# Designing a minibinder for a Thioalkalivibrio integrating conjugative element protein

The target is an integrating conjugative element protein from Thioalkalivibrio.

Target sequence: MIAMLLLVGISPASADPGQIEVFVTTGTTVSTTPADRRGIPIEIHHVDAVDRATEALSQGLPADPEAAAAIAQERLDARAHRDLEAAYDPLLRAYRLNIEQVPAIVFDGQAVVYGTTDLARGLREYERWRQ

Starting binder: METEGQRRARLIIKLEAAERLVARIAGGDPELRERLSEAFRRAARAKERGDPREAERALRFLERAFDEFGLPRFDRRFLRDVFLSLLR

The predicted pose of the binder on its target:
Amino acid sequence: MIAMLLLVGISPASADPGQIEVFVTTGTTVSTTPADRRGIPIEIHHVDAVDRATEALSQGLPADPEAAAAIAQERLDARAHRDLEAAYDPLLRAYRLNIEQVPAIVFDGQAVVYGTTDLARGLREYERWRQ
Amino acid sequence: METEGQRRARLIIKLEAAERLVARIAGGDPELRERLSEAFRRAARAKERGDPREAERALRFLERAFDEFGLPRFDRRFLRDVFLSLLR
Repeated sequence: MIAMLLLVGISPASADPGQIEVFVTTGTTVSTTPADRRGIPIEIHHVDAVDRATEALSQGLPADPEAAAAIAQERLDARAHRDLEAAYDPLLRAYRLNIEQVPAIVFDGQAVVYGTTDLARGLREYERWRQ
Repeated sequence: METEGQRRARLIIKLEAAERLVARIAGGDPELRERLSEAFRRAARAKERGDPREAERALRFLERAFDEFGLPRFDRRFLRDVFLSLLR
């Protein structure tokens, strides 16, 4: 009298996350190969995007405050407005995920590995966390 | 050394960046957008004048908008951090 219960419709659980998000500053190199080999979607967020955009707009300004203000206002055209607004995307995502420091690797918007951009290591840490 | 022109222009650019954030957070709520925009304009004036009491009043004006419009804790934290960075 041994009943084997087979649950119909249950798929094997994937060991892989459904997505990976990496949070870094501009200039940090991230190899996406470990995610690409597994077919895992990955997005890289440069959390300093607004700082980079405002610094770029601030280059080469004259010392005279009225002249500098006029040039700054001229540079703030419709394209600059769109670029500045979009530049908040990485930082807003980091805040929504409560990212406390960079670099960070986030799996499925839930598990975070700090202090590395090594995706192969991050995936091993994720697999350990899931168990 | 930063010149007076660089300092003035950076404040103008930082204020505009904050306005773009305000537009995103306020969405289609024009009253919220105006209240948040005014708070940042007050912060910019306080920074220009080097007046810490004016800066403190501007921060309280921002926080009153948070309460009046019932902003989520996430939005309040993010806006506050950007607001304070403008004064720095």

All structures and outcomes here are model predictions, not experimental results.

## Round 1

Q: In the binder's first helix, R20 rests against target H81 and E85, while A23 makes no lasting contact. Is R20→W + A23→K likely to strengthen binding?

A: No, it probably weakens it. W20 touches the same residues and K23 stays free, but binder R24 loses its hold on target E85. The bulky indole may crowd its neighbour, though neither substitution is tested alone.

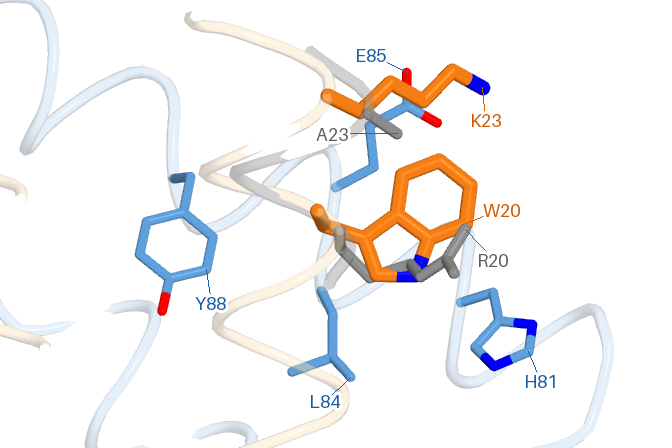
R20→W + A23→K near target H81, L84, E85 and Y88, with old side chains gray, new ones orange and target residues blue. Here and below, any dashes link polar atoms that lie close in one sampled model; only those that persist from model to model count as bonds in the text.

## Round 2

Q: Binder L15, in the same helix, has no steady contact with the target. Is L15→G bad news for binding?

A: No, it is predicted to be neither good nor bad. G15 also stays clear, and contacts near the binder's N-terminus rearrange. Glycine can destabilize a helix, but no net cost shows here.

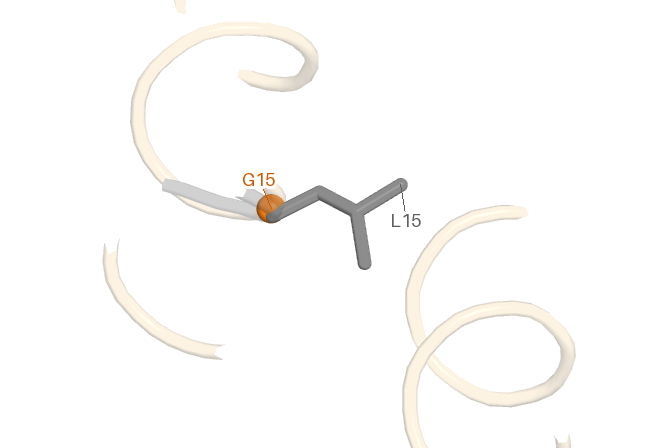
L15→G, with no target residue near enough to draw.

## Round 3

Q: Binder G5, early in helix 1, forms a backbone hydrogen bond with target loop residue A63. Is G5→W tolerated without loss of affinity?

A: No, predicted affinity falls. W5 lies against target P65, the hydrogen bond disappears, and binder A9 leaves target L61. So large a ring probably keeps the helix from settling against the loop.

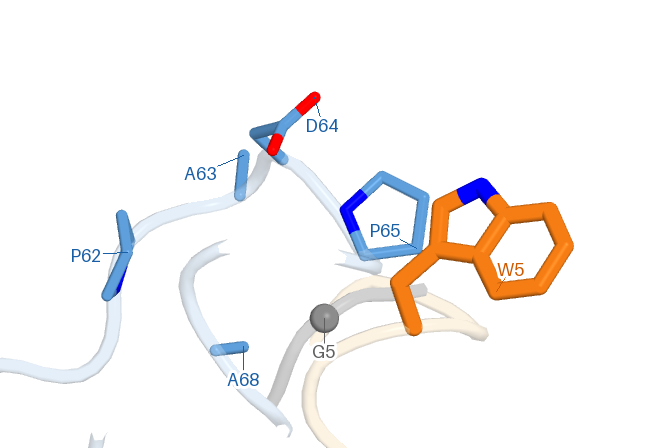
G5→W beside target P62, A63, D64, P65 and A68.

## Round 4

Q: The parent still has G5, bonded to the backbone of target A63. Is G5→A likely to strengthen binding?

A: No, it is probably neutral. A5 trades that bond for packing against target A63 and P65. The bond seems dispensable, which points to size as tryptophan's problem.

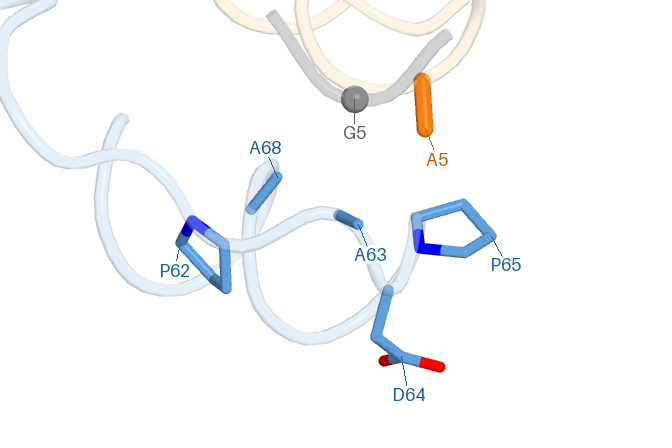
G5→A beside target P62, A63, D64, P65 and A68.

## Round 5

Q: Binder E4 touches target P65. Farther along helix 1, R24 packs against target E85, hydrogen-bonds to its backbone and forms a salt bridge with D89. Is E4→D + R24→L bad news for binding?

A: No, the prediction is good news, and this design becomes the parent. D4 makes no steady contact, L24 lies against target E85 and Y88, and binder Q6 gains a hydrogen bond to the backbone of target L61. Covering the tyrosine ring may be worth more than an exposed salt bridge, but the substitutions cannot be credited separately.

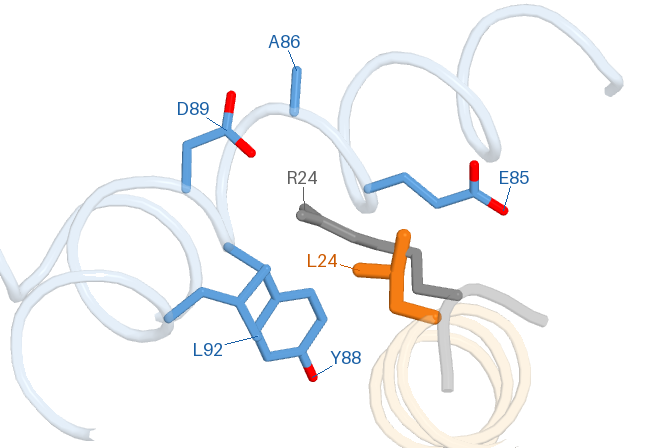
R24→L near target E85, A86, Y88, D89 and L92.

## Round 6

Q: In the new parent, R20 lies against target H81, L84 and E85, with a salt bridge to E85. Is R20→I tolerated without loss of affinity?

A: Yes, predicted affinity even improves, and I20 is carried forward. It gives up the salt bridge, keeps the packing and adds target Y88. A compact, branched hydrocarbon apparently suits the surface around L84 and Y88 better than a flexible, charged chain.

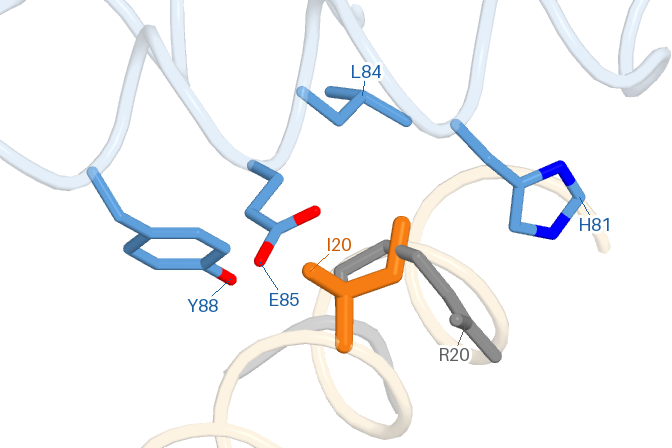
R20→I among target H81, L84, E85 and Y88.

## Round 7

Q: Binder I20 now nestles among target H81, L84, E85 and Y88. Is I20→K likely to strengthen binding?

A: No, it probably weakens it greatly. K20 hydrogen-bonds to H81 but loses L84, and binder L24 slips off target E85. Despite the nearby glutamate, this site again seems to prefer nonpolar packing to positive charge.

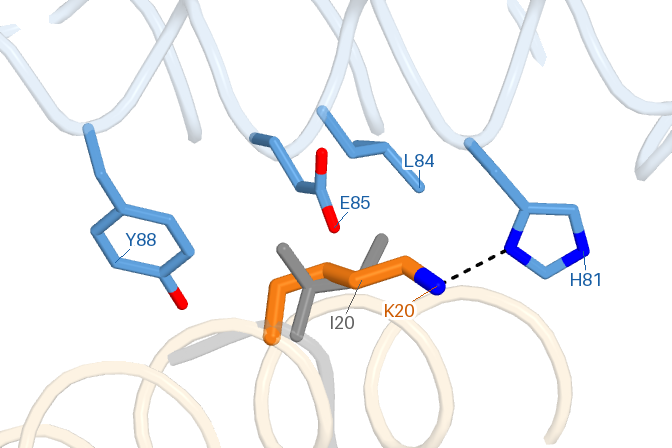
I20→K among target H81, L84, E85 and Y88.

## Round 8

Q: Binder A9, in helix 1, sits against target L61 and A68. Is A9→I bad news for binding?

A: Yes, it is predicted to be. I9 keeps both and reaches target A72, but binder Q6 comes away from target P62 and A63. The extra bulk may wedge the helix outward.

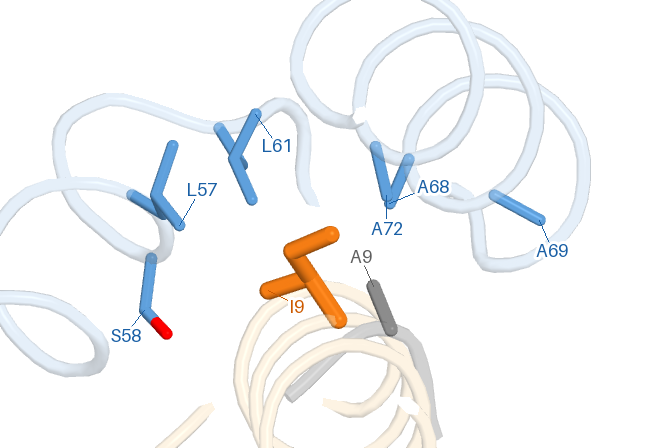
A9→I facing target L57, S58, L61, A68, A69 and A72.

## Round 9

Q: Binder E16, midway along helix 1, touches target L76 and H81 and hydrogen-bonds to the histidine. Is E16→K tolerated without loss of affinity?

A: Yes, with predicted affinity about unchanged, so the parent stays. K16 still touches L76 and bonds to H81. Histidine can donate or accept a hydrogen bond, which may explain why either charge serves.

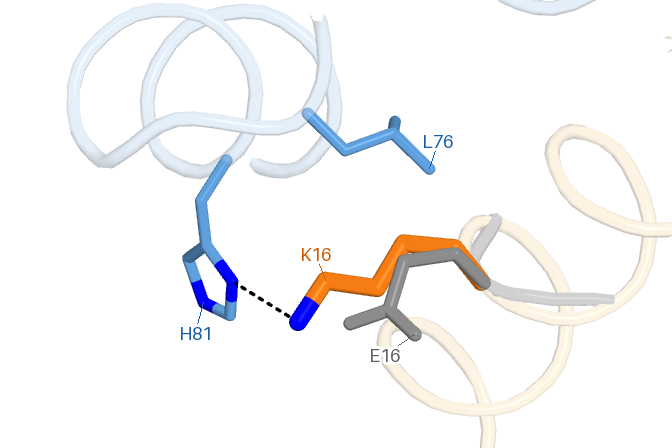
E16→K next to target L76 and H81.

## Round 10

Q: Binder F78, in helix 4, is surrounded by target Y88, L91, L92 and Y95. Is F78→Y likely to strengthen binding?

A: No, it probably weakens it sharply. Y78 retains L91 and Y95 but loses Y88 and L92. The added hydroxyl likely fits poorly in this hydrophobic patch and displaces the ring.

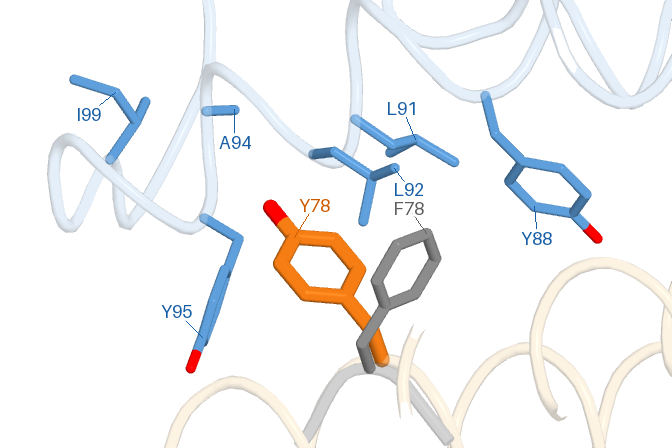
F78→Y among target Y88, L91, L92, A94, Y95 and I99.

## Round 11

Q: Binder D81, also in helix 4, touches target Y95 and hydrogen-bonds to it. Is D81→R bad news for binding?

A: Yes, according to the prediction. R81 still touches the tyrosine, but the hydrogen bond is gone. A short carboxylate is probably a better partner for the tyrosine's hydroxyl.

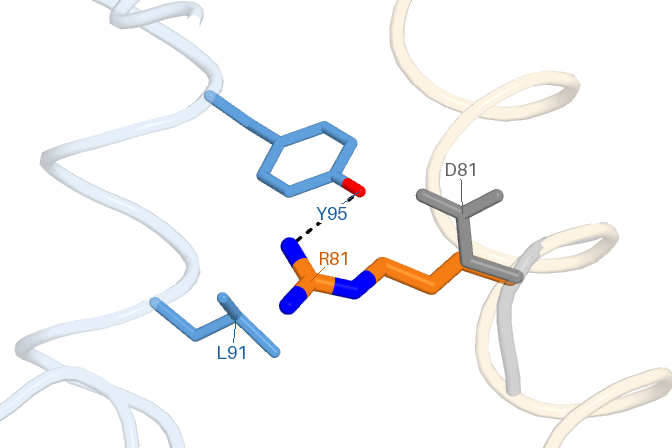
D81→R beside target L91 and Y95.

## Round 12

Q: Binder Q6 bonds to the backbone of target L61 and lies along L61, P62 and A63, while F78 contacts target Y88, L91, L92 and Y95. Is Q6→L + F78→K tolerated without loss of affinity?

A: No, modelled affinity drops. L6 leaves the loop for target S58, and K78 keeps only L92 and Y95. Lysine is presumably a poor substitute for a nonpolar ring, though either substitution could contribute. The contacts do not explain why this pair costs less than F78→Y.

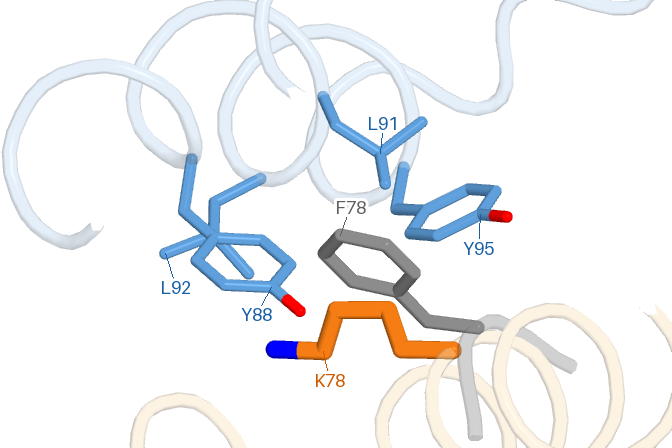
F78→K among target Y88, L91, L92 and Y95.

## Round 13

Q: Binder L21 and L24, in helix 1, both lean on target Y88, and L24 also touches E85. Is L21→F + L24→F likely to strengthen binding?

A: No, it probably weakens it severely. F21 stays on Y88, F24 moves to target L92, and binder F78 loses Y88. Together, the new rings may overcrowd the area where both binder helices meet this tyrosine.

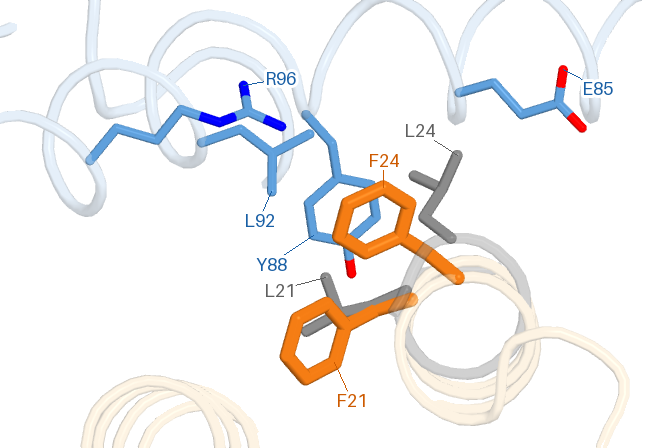
L21→F + L24→F near target E85, Y88, L92 and R96.

## Round 14

Q: Binder R10, in helix 1, forms a salt bridge with target E55 and rests on S58. Is R10→E bad news for binding?

A: No, the predicted effect is neither good nor bad, and R10 is retained. E10 loses the salt bridge and only grazes S58. The charge pair is probably exposed to water and worth little.

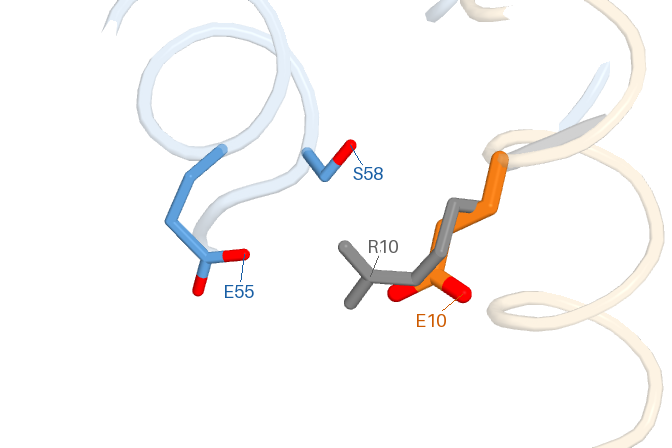
R10→E near target E55 and S58.

## Round 15

Q: Binder A9 meets target L61 and A68, and binder L21 meets target Y88. Is A9→E + L21→P tolerated without loss of affinity?

A: No, much of the predicted affinity is lost. E9 leaves L61 and lies against target A68, A69 and A72. P21 still touches Y88, but binder I20 loses target H81. Both a charge among alanines and a helix-breaking proline are plausible causes.

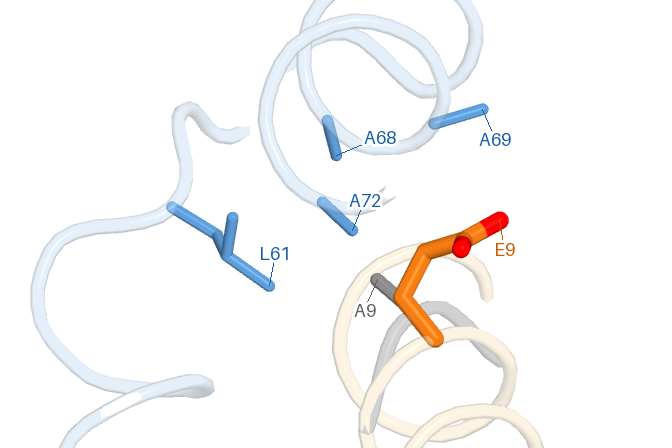
A9→E facing target L61, A68, A69 and A72.

## Round 16

Q: In helix 1, binder A18 just brushes target Y88, while L21 packs against it. Is A18→S + L21→F likely to strengthen binding?

A: No, it probably weakens it. S18 and F21 make much the same contacts as before, yet binder F78 loses Y88, as in round 13. Both designs contain F21, suggesting that its ring disturbs F78, though it is never tested alone.

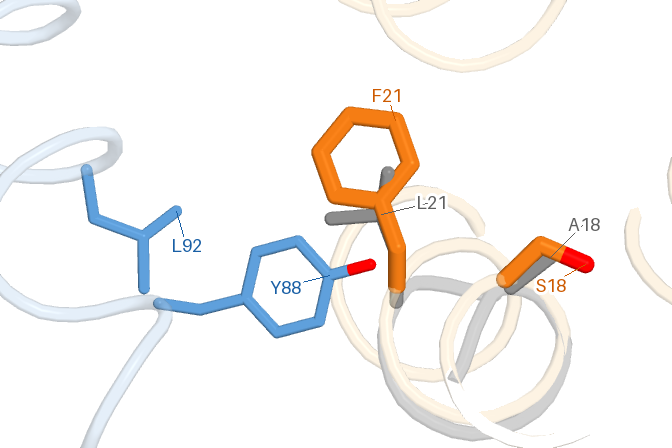
A18→S + L21→F near target Y88 and L92.

## Round 17

Q: Binder T3, in the N-terminal loop, touches target A63, and I20 sits among target H81, L84, E85 and Y88. Is T3→S + I20→P bad news for binding?

A: Yes, the prediction is very bad news. S3 adds a hydrogen bond to the backbone of A63, but P20 loses H81, and binder L24 shifts from target E85 and Y88 to L92. Proline distorting the helix is the likelier cause, although the effects are not separated.

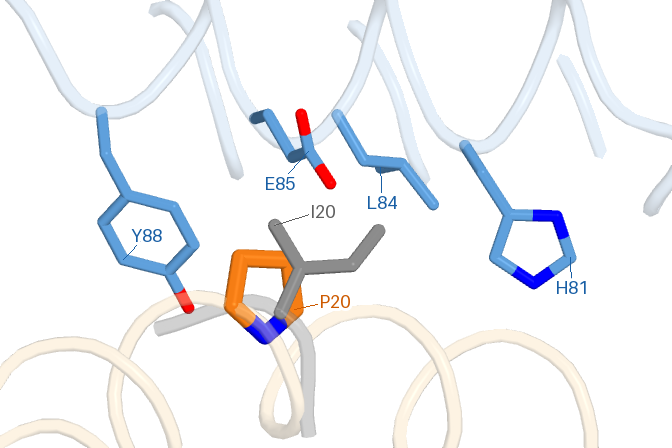
I20→P among target H81, L84, E85 and Y88.

## The best design and what the target wants

The best design comes from round 6 and carries E4→D + R20→I + R24→L. It is predicted to bind better than the starting binder, with a confidently modelled interface.

Final binder: METDGQRRARLIIKLEAAEILVALIAGGDPELRERLSEAFRRAARAKERGDPREAERALRFLERAFDEFGLPRFDRRFLRDVFLSLLR

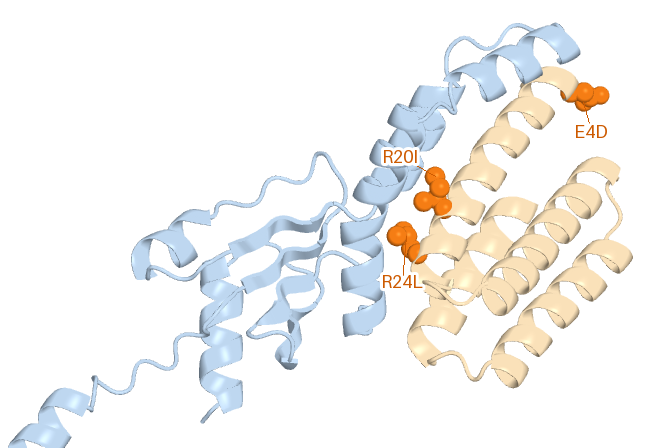
The final complex, with the target pale blue, the binder pale orange and side chains that differ from the start as orange spheres.

The predictions favor closely fitted nonpolar side chains around target L84, Y88, L91, L92 and Y95: isoleucine at binder position 20, leucines at 21 and 24, and phenylalanine at 78. They also favor aspartate at binder position 81, bonding to target Y95, and small residues at 5 and 9, where helix 1 approaches the target's loop. Binder I13, against target T54, L57, S58 and A72, also belongs to the interface but is untested.

Binder positions 10 and 16 accept either charge, and 15 tolerates glycine. The predictions argue against bulk at 5 and 9, positive charge at 20 or 81, and even an added hydroxyl at 78. Judging from paired substitutions, they also discourage aromatic rings and prolines in the stretch from 20 to 24.